Scientist: What surface does this antibody Fv cover on the DUF2750 domain-containing protein from Alteromonadaceae?

Colleague: It covers acidic loops, a little strand and a helical stretch bearing arginines and hydrophobic side chains.

Scientist: The target sequence is MTNKNDVIAQSDPQSRYLFFMQSAVDHQEIWILNDSDGCVMFNTDDEDCVPVWPSQEHAQAWAVDEWQDCEAKSIELKVWLERWTRGLEGDELAVVVFPNIEQEGYVMDPEELDAALRKKMNKQQSR

The starting heavy chain (HC) and light chain (LC) are VH: EVQLQQSGPELVKPGASVKVSCKASGYDFDIGAMYWVKQNHGESLEWIAYIYRLLSRAFYNQKFQGKATVTLDKSSSTAFMHLNSLTSEDSAVYYCARRDRPAIFWGQGTLVTVSA VL: QAVVTQESALTTSPGETVTLTCRSSTGAVTEELYANWVQEKPDHLFSGLIGVTSYRFPGVPARFSGSLTGDKAVLTITGAQTEDEAIYFCALSHRHRSVFGGGTKLTVL

A model of the two together, with the target as the first chain:
Amino acid sequence: MTNKNDVIAQSDPQSRYLFFMQSAVDHQEIWILNDSDGCVMFNTDDEDCVPVWPSQEHAQAWAVDEWQDCEAKSIELKVWLERWTRGLEGDELAVVVFPNIEQEGYVMDPEELDAALRKKMNKQQSR
Amino acid sequence: EVQLQQSGPELVKPGASVKVSCKASGYDFDIGAMYWVKQNHGESLEWIAYIYRLLSRAFYNQKFQGKATVTLDKSSSTAFMHLNSLTSEDSAVYYCARRDRPAIFWGQGTLVTVSA
Amino acid sequence: QAVVTQESALTTSPGETVTLTCRSSTGAVTEELYANWVQEKPDHLFSGLIGVTSYRFPGVPARFSGSLTGDKAVLTITGAQTEDEAIYFCALSHRHRSVFGGGTKLTVL
Repeated sequence: MTNKNDVIAQSDPQSRYLFFMQSAVDHQEIWILNDSDGCVMFNTDDEDCVPVWPSQEHAQAWAVDEWQDCEAKSIELKVWLERWTRGLEGDELAVVVFPNIEQEGYVMDPEELDAALRKKMNKQQSR
Repeated sequence: EVQLQQSGPELVKPGASVKVSCKASGYDFDIGAMYWVKQNHGESLEWIAYIYRLLSRAFYNQKFQGKATVTLDKSSSTAFMHLNSLTSEDSAVYYCARRDRPAIFWGQGTLVTVSA
Repeated sequence: QAVVTQESALTTSPGETVTLTCRSSTGAVTEELYANWVQEKPDHLFSGLIGVTSYRFPGVPARFSGSLTGDKAVLTITGAQTEDEAIYFCALSHRHRSVFGGGTKLTVL
């Protein structure tokens, strides 16, 4: 636990997912981590994923221990929808949304995340 | 149409370094993984590394760890492979190849000759 | 580590059907372990032929086809032509990690 006031970061994966979705649409951005070798990825025996976070603070909190040289980087939501969805699909990569310290979170195909974000944007605009 | 243009041949001495470039042109300059492949004398191919161009993140064949470093300059749509501490065993033709599933597009190759 | 095995050489004649095979030491070729076929002609001229095991790349002659047969990937050339004399590499890929076979030298006499 790196921040006792960060209730959402300590919540279950579904709550973190919903928070991420709202934050991404509200702020029109998605956060990743970079190191000197590019975008940080989580690699498993079964799946390679790109982790994403709702804010600079949540992404930057990961910059400890083996990740200490990482920096949070924002990606405009428009750029994500226009380039990242397509790029991640083409590279056969998944997205892990707002992972906890144990690297757990909703794992989604880029197309699924894209559709969910667009749906959230449409609902927010019609209010 | 996707094209990959590699840098020209290199003649270098043992112990030197070389940097091979691979410039992509076409519709989606920085989307799709790029592979680096070594063709040894005797026609075998060895995978060296690949780089997710969107992510700028490279992965290496264990055999080439410490020998090769792959980087990307997105502003010029150019990928680079740096080979260090060259020996005669590094003399080969080196290819970049672009994966755009289901297809693979190859560069023309770069001959590297390491000679005393 | 996985080993990809191909025939070292095959000889055929113009008009004949020839089949090249590609097998992994660690498992059957499936859609999750993709086969790609690449042709190398003289002077290091590489051309992609088949991706995702069976997808023929645009511009590749219809005589080239890819398939799965049993536990291996297969490249079939139906009605081989003299210009098909080349080296054919199979690359098996899983999650963008590829292992090349040693290549099959096809001679067309």

Colleague: Numbering runs sequentially along each chain, not by an antibody scheme, and residues without HC or LC are the target's. All structures and binding outcomes here are computational estimates, and none has been measured.

Scientist: The start is our reference. The first step takes HC Gly32 to Leu, HC Leu54 to Arg and LC Arg95 to Tyr. What happens?

Colleague: HC Gly32 grazes Asp91, HC Leu54 rests against Trp84, Gly87 and Leu88, and LC Arg95 engages the Thr44 to Glu47 loop. The step is predicted to weaken binding greatly. No reliable pose emerges, but a charge in that hydrophobic patch may contribute.

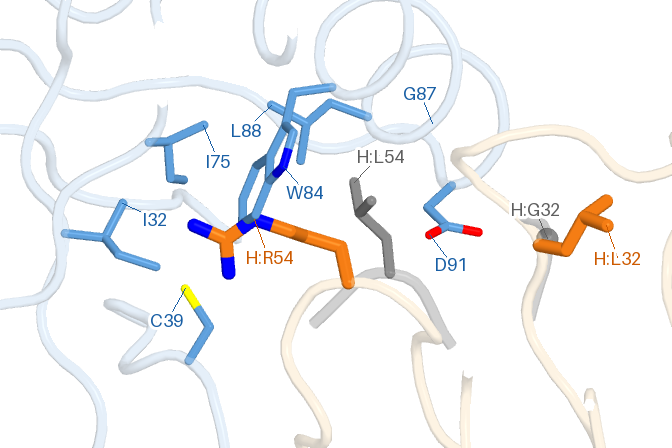
HC Leu54 to Arg and HC Gly32 to Leu are overlaid on the reference pose near Trp84, Leu88 and Asp91, with old side chains gray, new ones orange and target residues blue. Here and below, any dashes link polar atoms that lie close in one sampled model; some don't hold up in repeat predictions, and the text doesn't count them.

Scientist: What about HC Tyr52 to Asn with HC Arg99 to Lys?

Colleague: The tyrosine lies against Met41, Asp91 and Leu93, and the arginine forms a salt bridge with Glu92. Predicted binding weakens sharply, leaving the pose uncertain. Asparagine probably cannot replace the ring's broad surface.

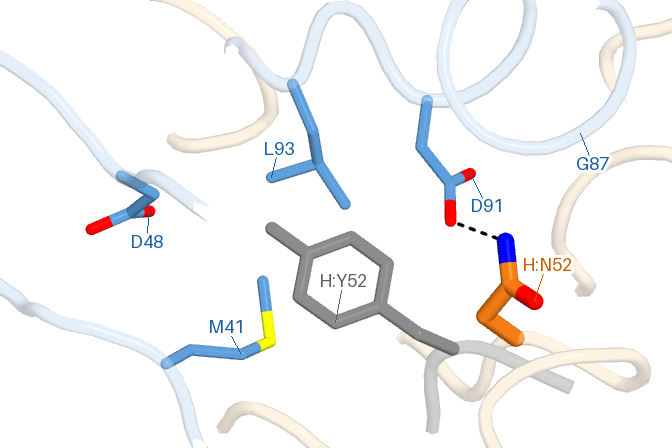
HC Tyr52 to Asn is shown near Met41, Asp91 and Leu93.

Scientist: And HC Asp28 to Glu with HC Leu54 to Gln?

Colleague: The aspartate pairs with Arg86, and the leucine covers the Trp84 patch. This too is predicted to weaken binding greatly. Without a dependable pose, I can only suspect that the patch disfavors a polar amide.

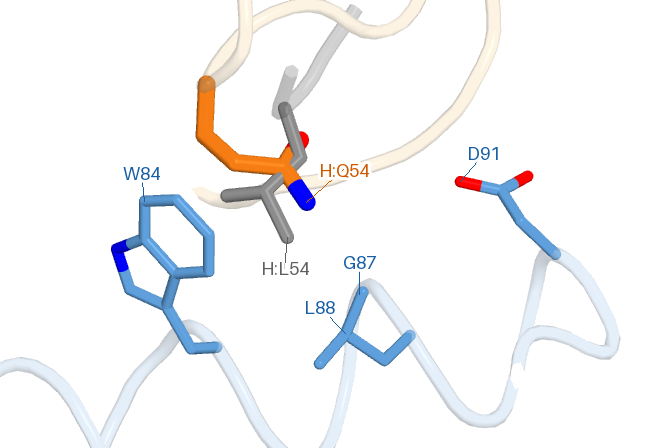
HC Leu54 to Gln appears beside Trp84, Gly87 and Leu88.

Scientist: Suppose we change HC Gly32 to Asp and HC Arg57 to Ala?

Colleague: The glycine borders Asp91. The arginine pairs with Asp35, touches Asp37 and Met41, and hydrogen-bonds to the Gly38 and Cys39 backbone. Modelled binding is far weaker, with no trustworthy pose. Alanine cannot supply that network, and the added acid may repel Asp91.

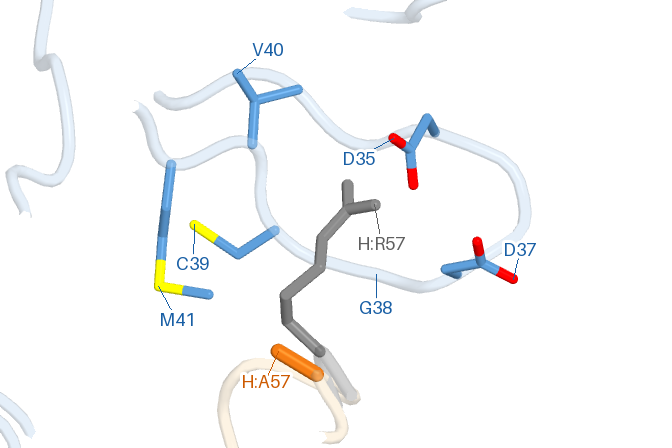
HC Arg57 to Ala is drawn with Asp35, Gly38, Cys39 and Met41.

Scientist: How do HC Asp28 to Leu and HC Arg99 to Val fare?

Colleague: The originals form salt bridges with Arg86 and Glu92, respectively. Replacing them is predicted to weaken binding. Neither newcomer makes a lasting contact, and although HC Ile31 gains one with Gly87, the lost charge pairs probably matter more.

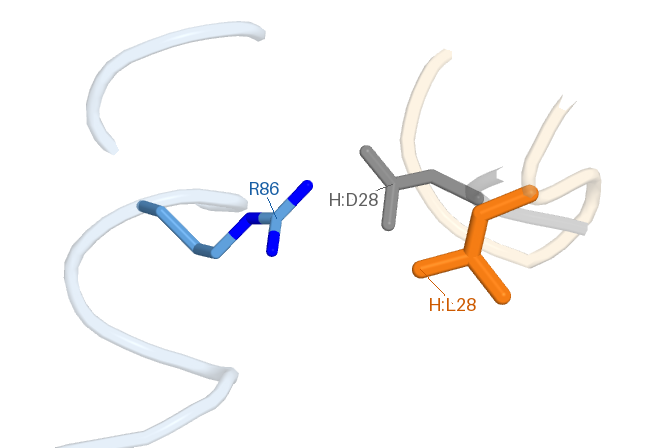
HC Asp28 to Leu is shown with Arg86.

Scientist: What of HC Arg57 to Lys and HC Phe59 to Asn?

Colleague: Both originals touch Met41, and the arginine also holds the Asp35 loop. Binding is predicted to weaken severely. The pose is unresolved, but lysine offers fewer hydrogen bonds and asparagine less nonpolar surface, so either could hurt.

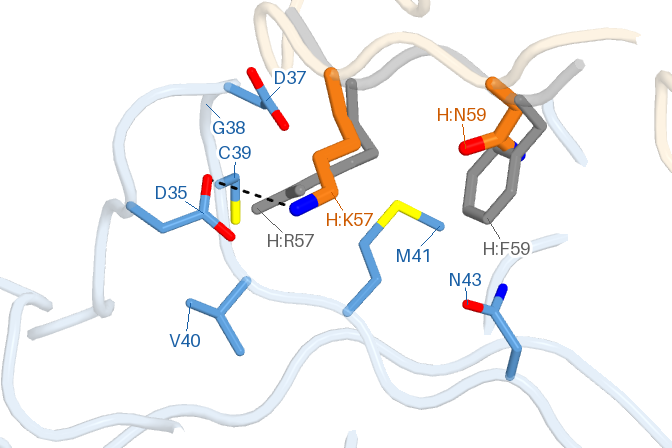
HC Arg57 to Lys and HC Phe59 to Asn appear near Asp35, Met41 and Asn43.

Scientist: And LC Tyr34 to Glu with LC Arg95 to Lys?

Colleague: The tyrosine hydrogen-bonds to Glu92, and the arginine to the backbone of Thr44, Asp45 and Asp46. The pair is predicted to strengthen binding and becomes the reference. Lysine keeps the Asp46 backbone bond and contact with Glu47, while glutamate sits near the similarly charged Glu92. These contacts don't explain the gain.

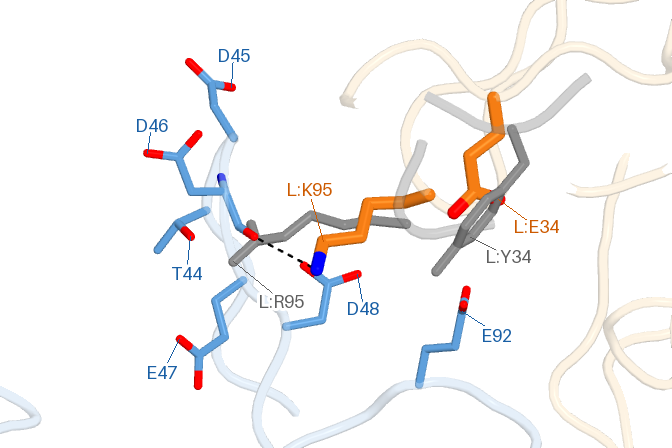
LC Arg95 to Lys and LC Tyr34 to Glu are shown with Asp46, Glu47 and Glu92.

Scientist: From there, what about HC Phe29 to Leu and LC Glu34 to Asp?

Colleague: The phenylalanine has no regular target contact, and the glutamate neighbors Glu92. Predicted binding is essentially unchanged, so the reference stays. Aspartate keeps the same charge near Glu92, which may be why, though HC Asp28 loses its Arg86 bridge.

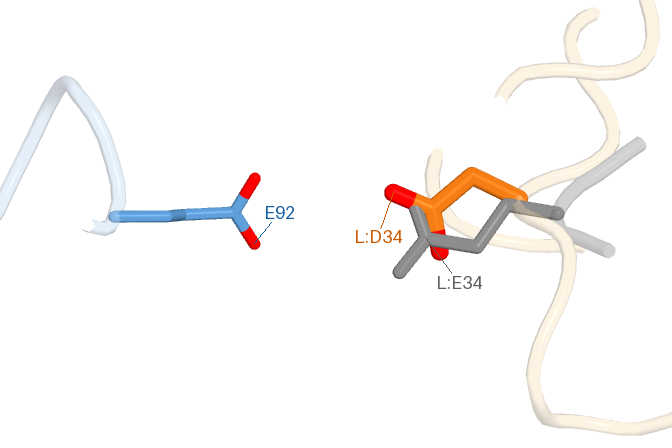
LC Glu34 to Asp appears beside Glu92.

Scientist: What follows from HC Ile31 to Met, HC Arg53 to Leu and LC His96 to Tyr?

Colleague: The isoleucine touches Arg86, the arginine has no stable target partner, and the histidine hydrogen-bonds to Asp48 in this reference. Together the mutations are predicted to strengthen binding, and all carry forward. Methionine spreads over Arg83, Arg86 and Gly87, tyrosine skims Asn43 and Asp48, and LC Lys95 reaches Asp48. That packing may outweigh lost contacts with Leu88 and Asp91 and the broken bridge from HC Asp28 to Arg86.

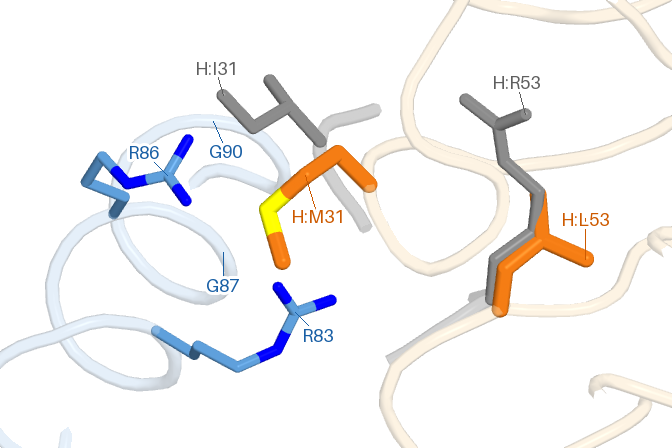
HC Ile31 to Met and HC Arg53 to Leu are drawn with Arg83, Arg86 and Gly87.

Scientist: How about HC Gly32 to Asp, HC Leu54 to Ile and HC Phe59 to Tyr?

Colleague: The glycine grazes Asp91, the leucine meets Trp84 and Gly87, and the phenylalanine meets Met41 and Asn43. Much weaker binding is predicted. Isoleucine keeps those contacts and tyrosine adds a hydrogen bond to Asn43, but aspartate lands near Asp91 and HC Arg99 loses Glu92. Charge repulsion is a plausible cause.

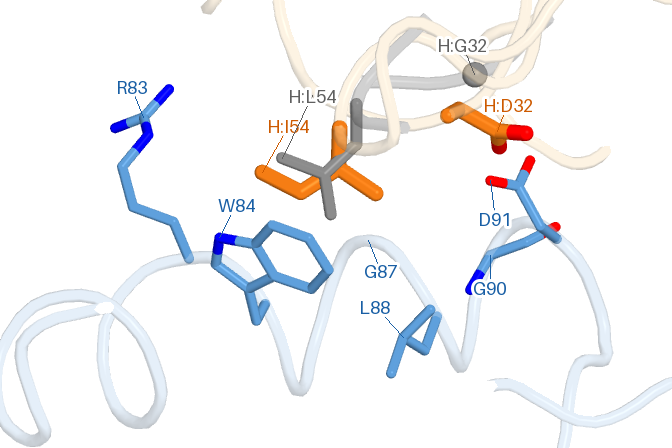
HC Leu54 to Ile and HC Gly32 to Asp appear near Trp84, Gly90 and Asp91.

Scientist: And HC Tyr52 to Asp with HC Arg57 to Lys?

Colleague: The ring covers Met41, Asp91 and Leu93, while the arginine grips the Asp35 loop. This step is predicted to weaken binding. The pose shifts, aspartate sits against Asp91, and lysine keeps only Cys39 and Met41. Repulsion and lost contacts probably both contribute.

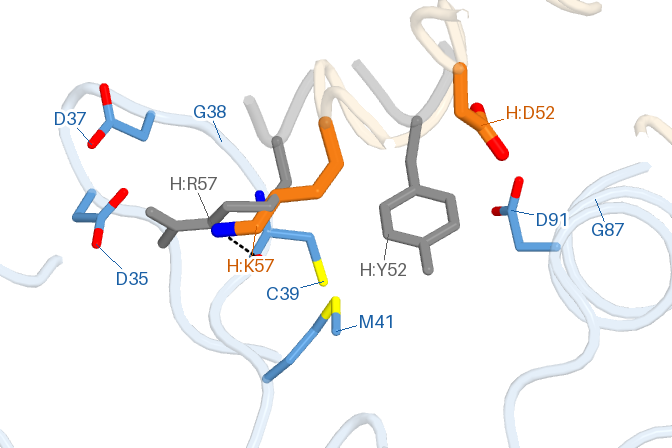
HC Arg57 to Lys and HC Tyr52 to Asp are shown with Asp35, Cys39, Met41 and Asp91.

Scientist: What if we change HC Met31 to Leu, HC Tyr52 to Phe and HC Arg101 to Asp?

Colleague: The methionine lines the helix, the tyrosine covers Met41, Asp91 and Leu93, and the arginine pairs with Glu92. Modelled binding weakens. Phenylalanine preserves the ring's contacts, but leucine only brushes the helix and aspartate holds nothing. HC Arg99 also loses its bridge, so releasing Glu92 is a likely cost.

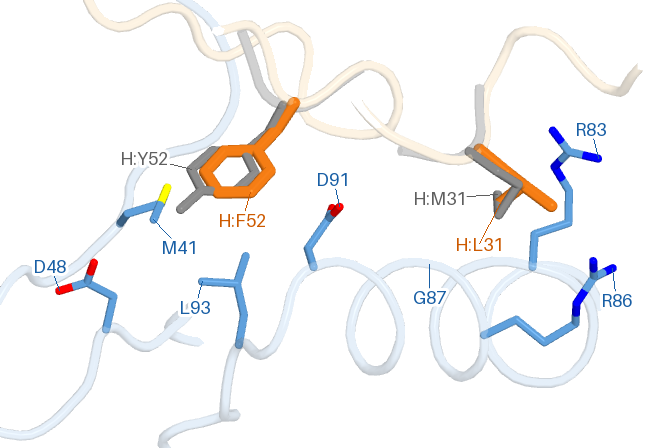
HC Tyr52 to Phe and HC Met31 to Leu are drawn with Met41, Arg86 and Leu93.

Scientist: What do LC Phe57 to Val and LC Tyr96 to Phe do?

Colleague: LC Phe57 makes no consistent target contact, and LC Tyr96 skims Asn43 and Asp48. Binding is predicted to strengthen, making this the reference. Both positions keep much the same contacts, so the cause is unclear, although HC Asp28 regains its Arg86 bridge.

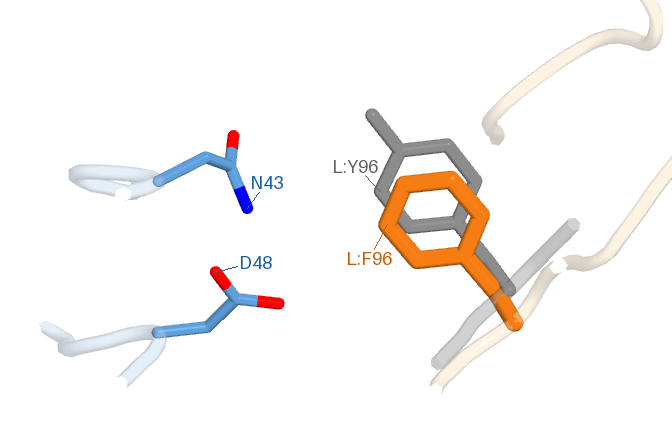
LC Tyr96 to Phe appears beside Asn43 and Asp48.

Scientist: And HC Gly32 to Gln, HC Ala33 to Lys and HC Phe59 to Val?

Colleague: The small residues lightly touch Asp91, and the ring rests on Met41 and Asn43. The combination is predicted to weaken binding greatly. Glutamine and lysine make only glancing contacts, valine falls out of contact, and LC Lys95 loses its Asp48 salt bridge. Those losses seem to outweigh new packing elsewhere.

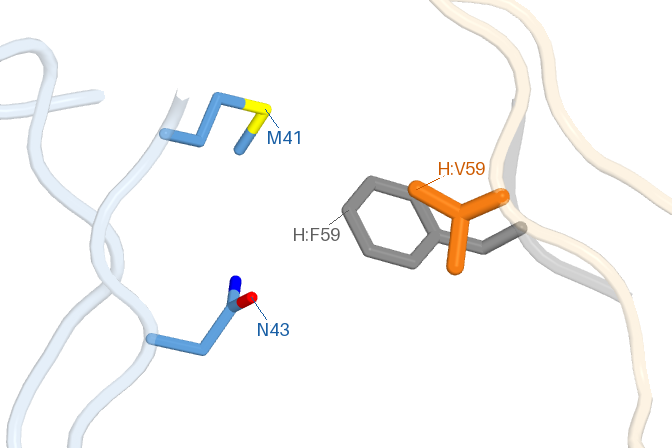
HC Phe59 to Val is shown with Met41 and Asn43.

Scientist: What about HC Leu54 to Met with HC Arg101 to Met?

Colleague: The leucine contacts Trp84 and Gly87, and the arginine bridges to Glu92. The prediction is weaker binding. Both methionines keep the packing, which points to the missing salt bridge, though neither mutation is tested alone.

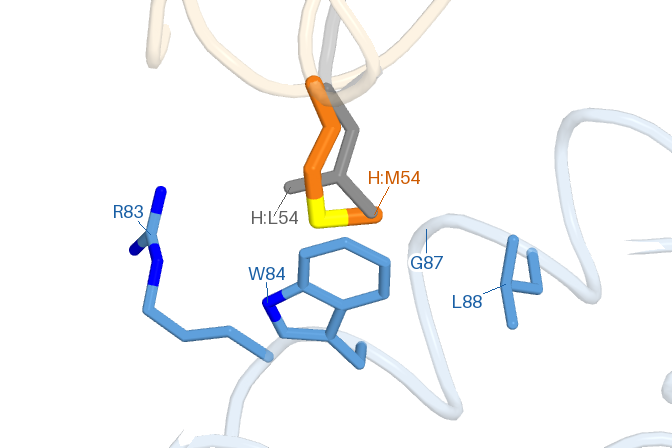
HC Leu54 to Met appears near Trp84 and Gly87.

Scientist: Which design comes out best?

Colleague: It carries HC Ile31 to Met, HC Arg53 to Leu, LC Tyr34 to Glu, LC Phe57 to Val, LC Arg95 to Lys and LC His96 to Phe. Its interface is confidently modelled, and it is predicted to bind far more strongly than the start. Its sequence is VH: EVQLQQSGPELVKPGASVKVSCKASGYDFDMGAMYWVKQNHGESLEWIAYIYLLLSRAFYNQKFQGKATVTLDKSSSTAFMHLNSLTSEDSAVYYCARRDRPAIFWGQGTLVTVSA VL: QAVVTQESALTTSPGETVTLTCRSSTGAVTEELEANWVQEKPDHLFSGLIGVTSYRVPGVPARFSGSLTGDKAVLTITGAQTEDEAIYFCALSHKFRSVFGGGTKLTVL

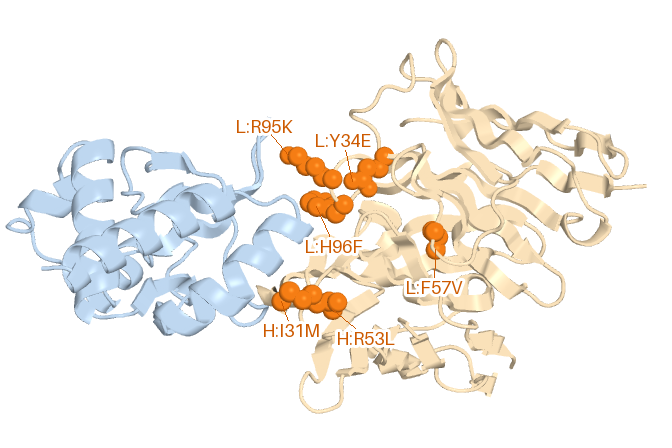
The final complex shows the target in pale blue and the binder in pale orange, with mutated side chains as orange spheres.

Scientist: So what does this target want?

Colleague: The predictions favor a nonpolar center ringed by complementary charges. That means aromatic rings at HC 52 and HC 59 around Met41, and leucines at HC 54 and the unvaried HC 55 against Trp84. Around them, HC Arg57 holds Asp35 and nearby backbone, HC Arg99 and HC Arg101 pair with Glu92, and LC Lys95 meets Asp48. HC Asp28 and HC Asp30 answer the helix's arginines, with HC Met31 lying alongside.

Because the mutations come in groups, individual preferences remain inferences. Still, the predictions argue against replacing HC Gly32, putting polar side chains at HC 54, placing acids beside Asp91, or removing the heavy chain's contacting rings and arginines.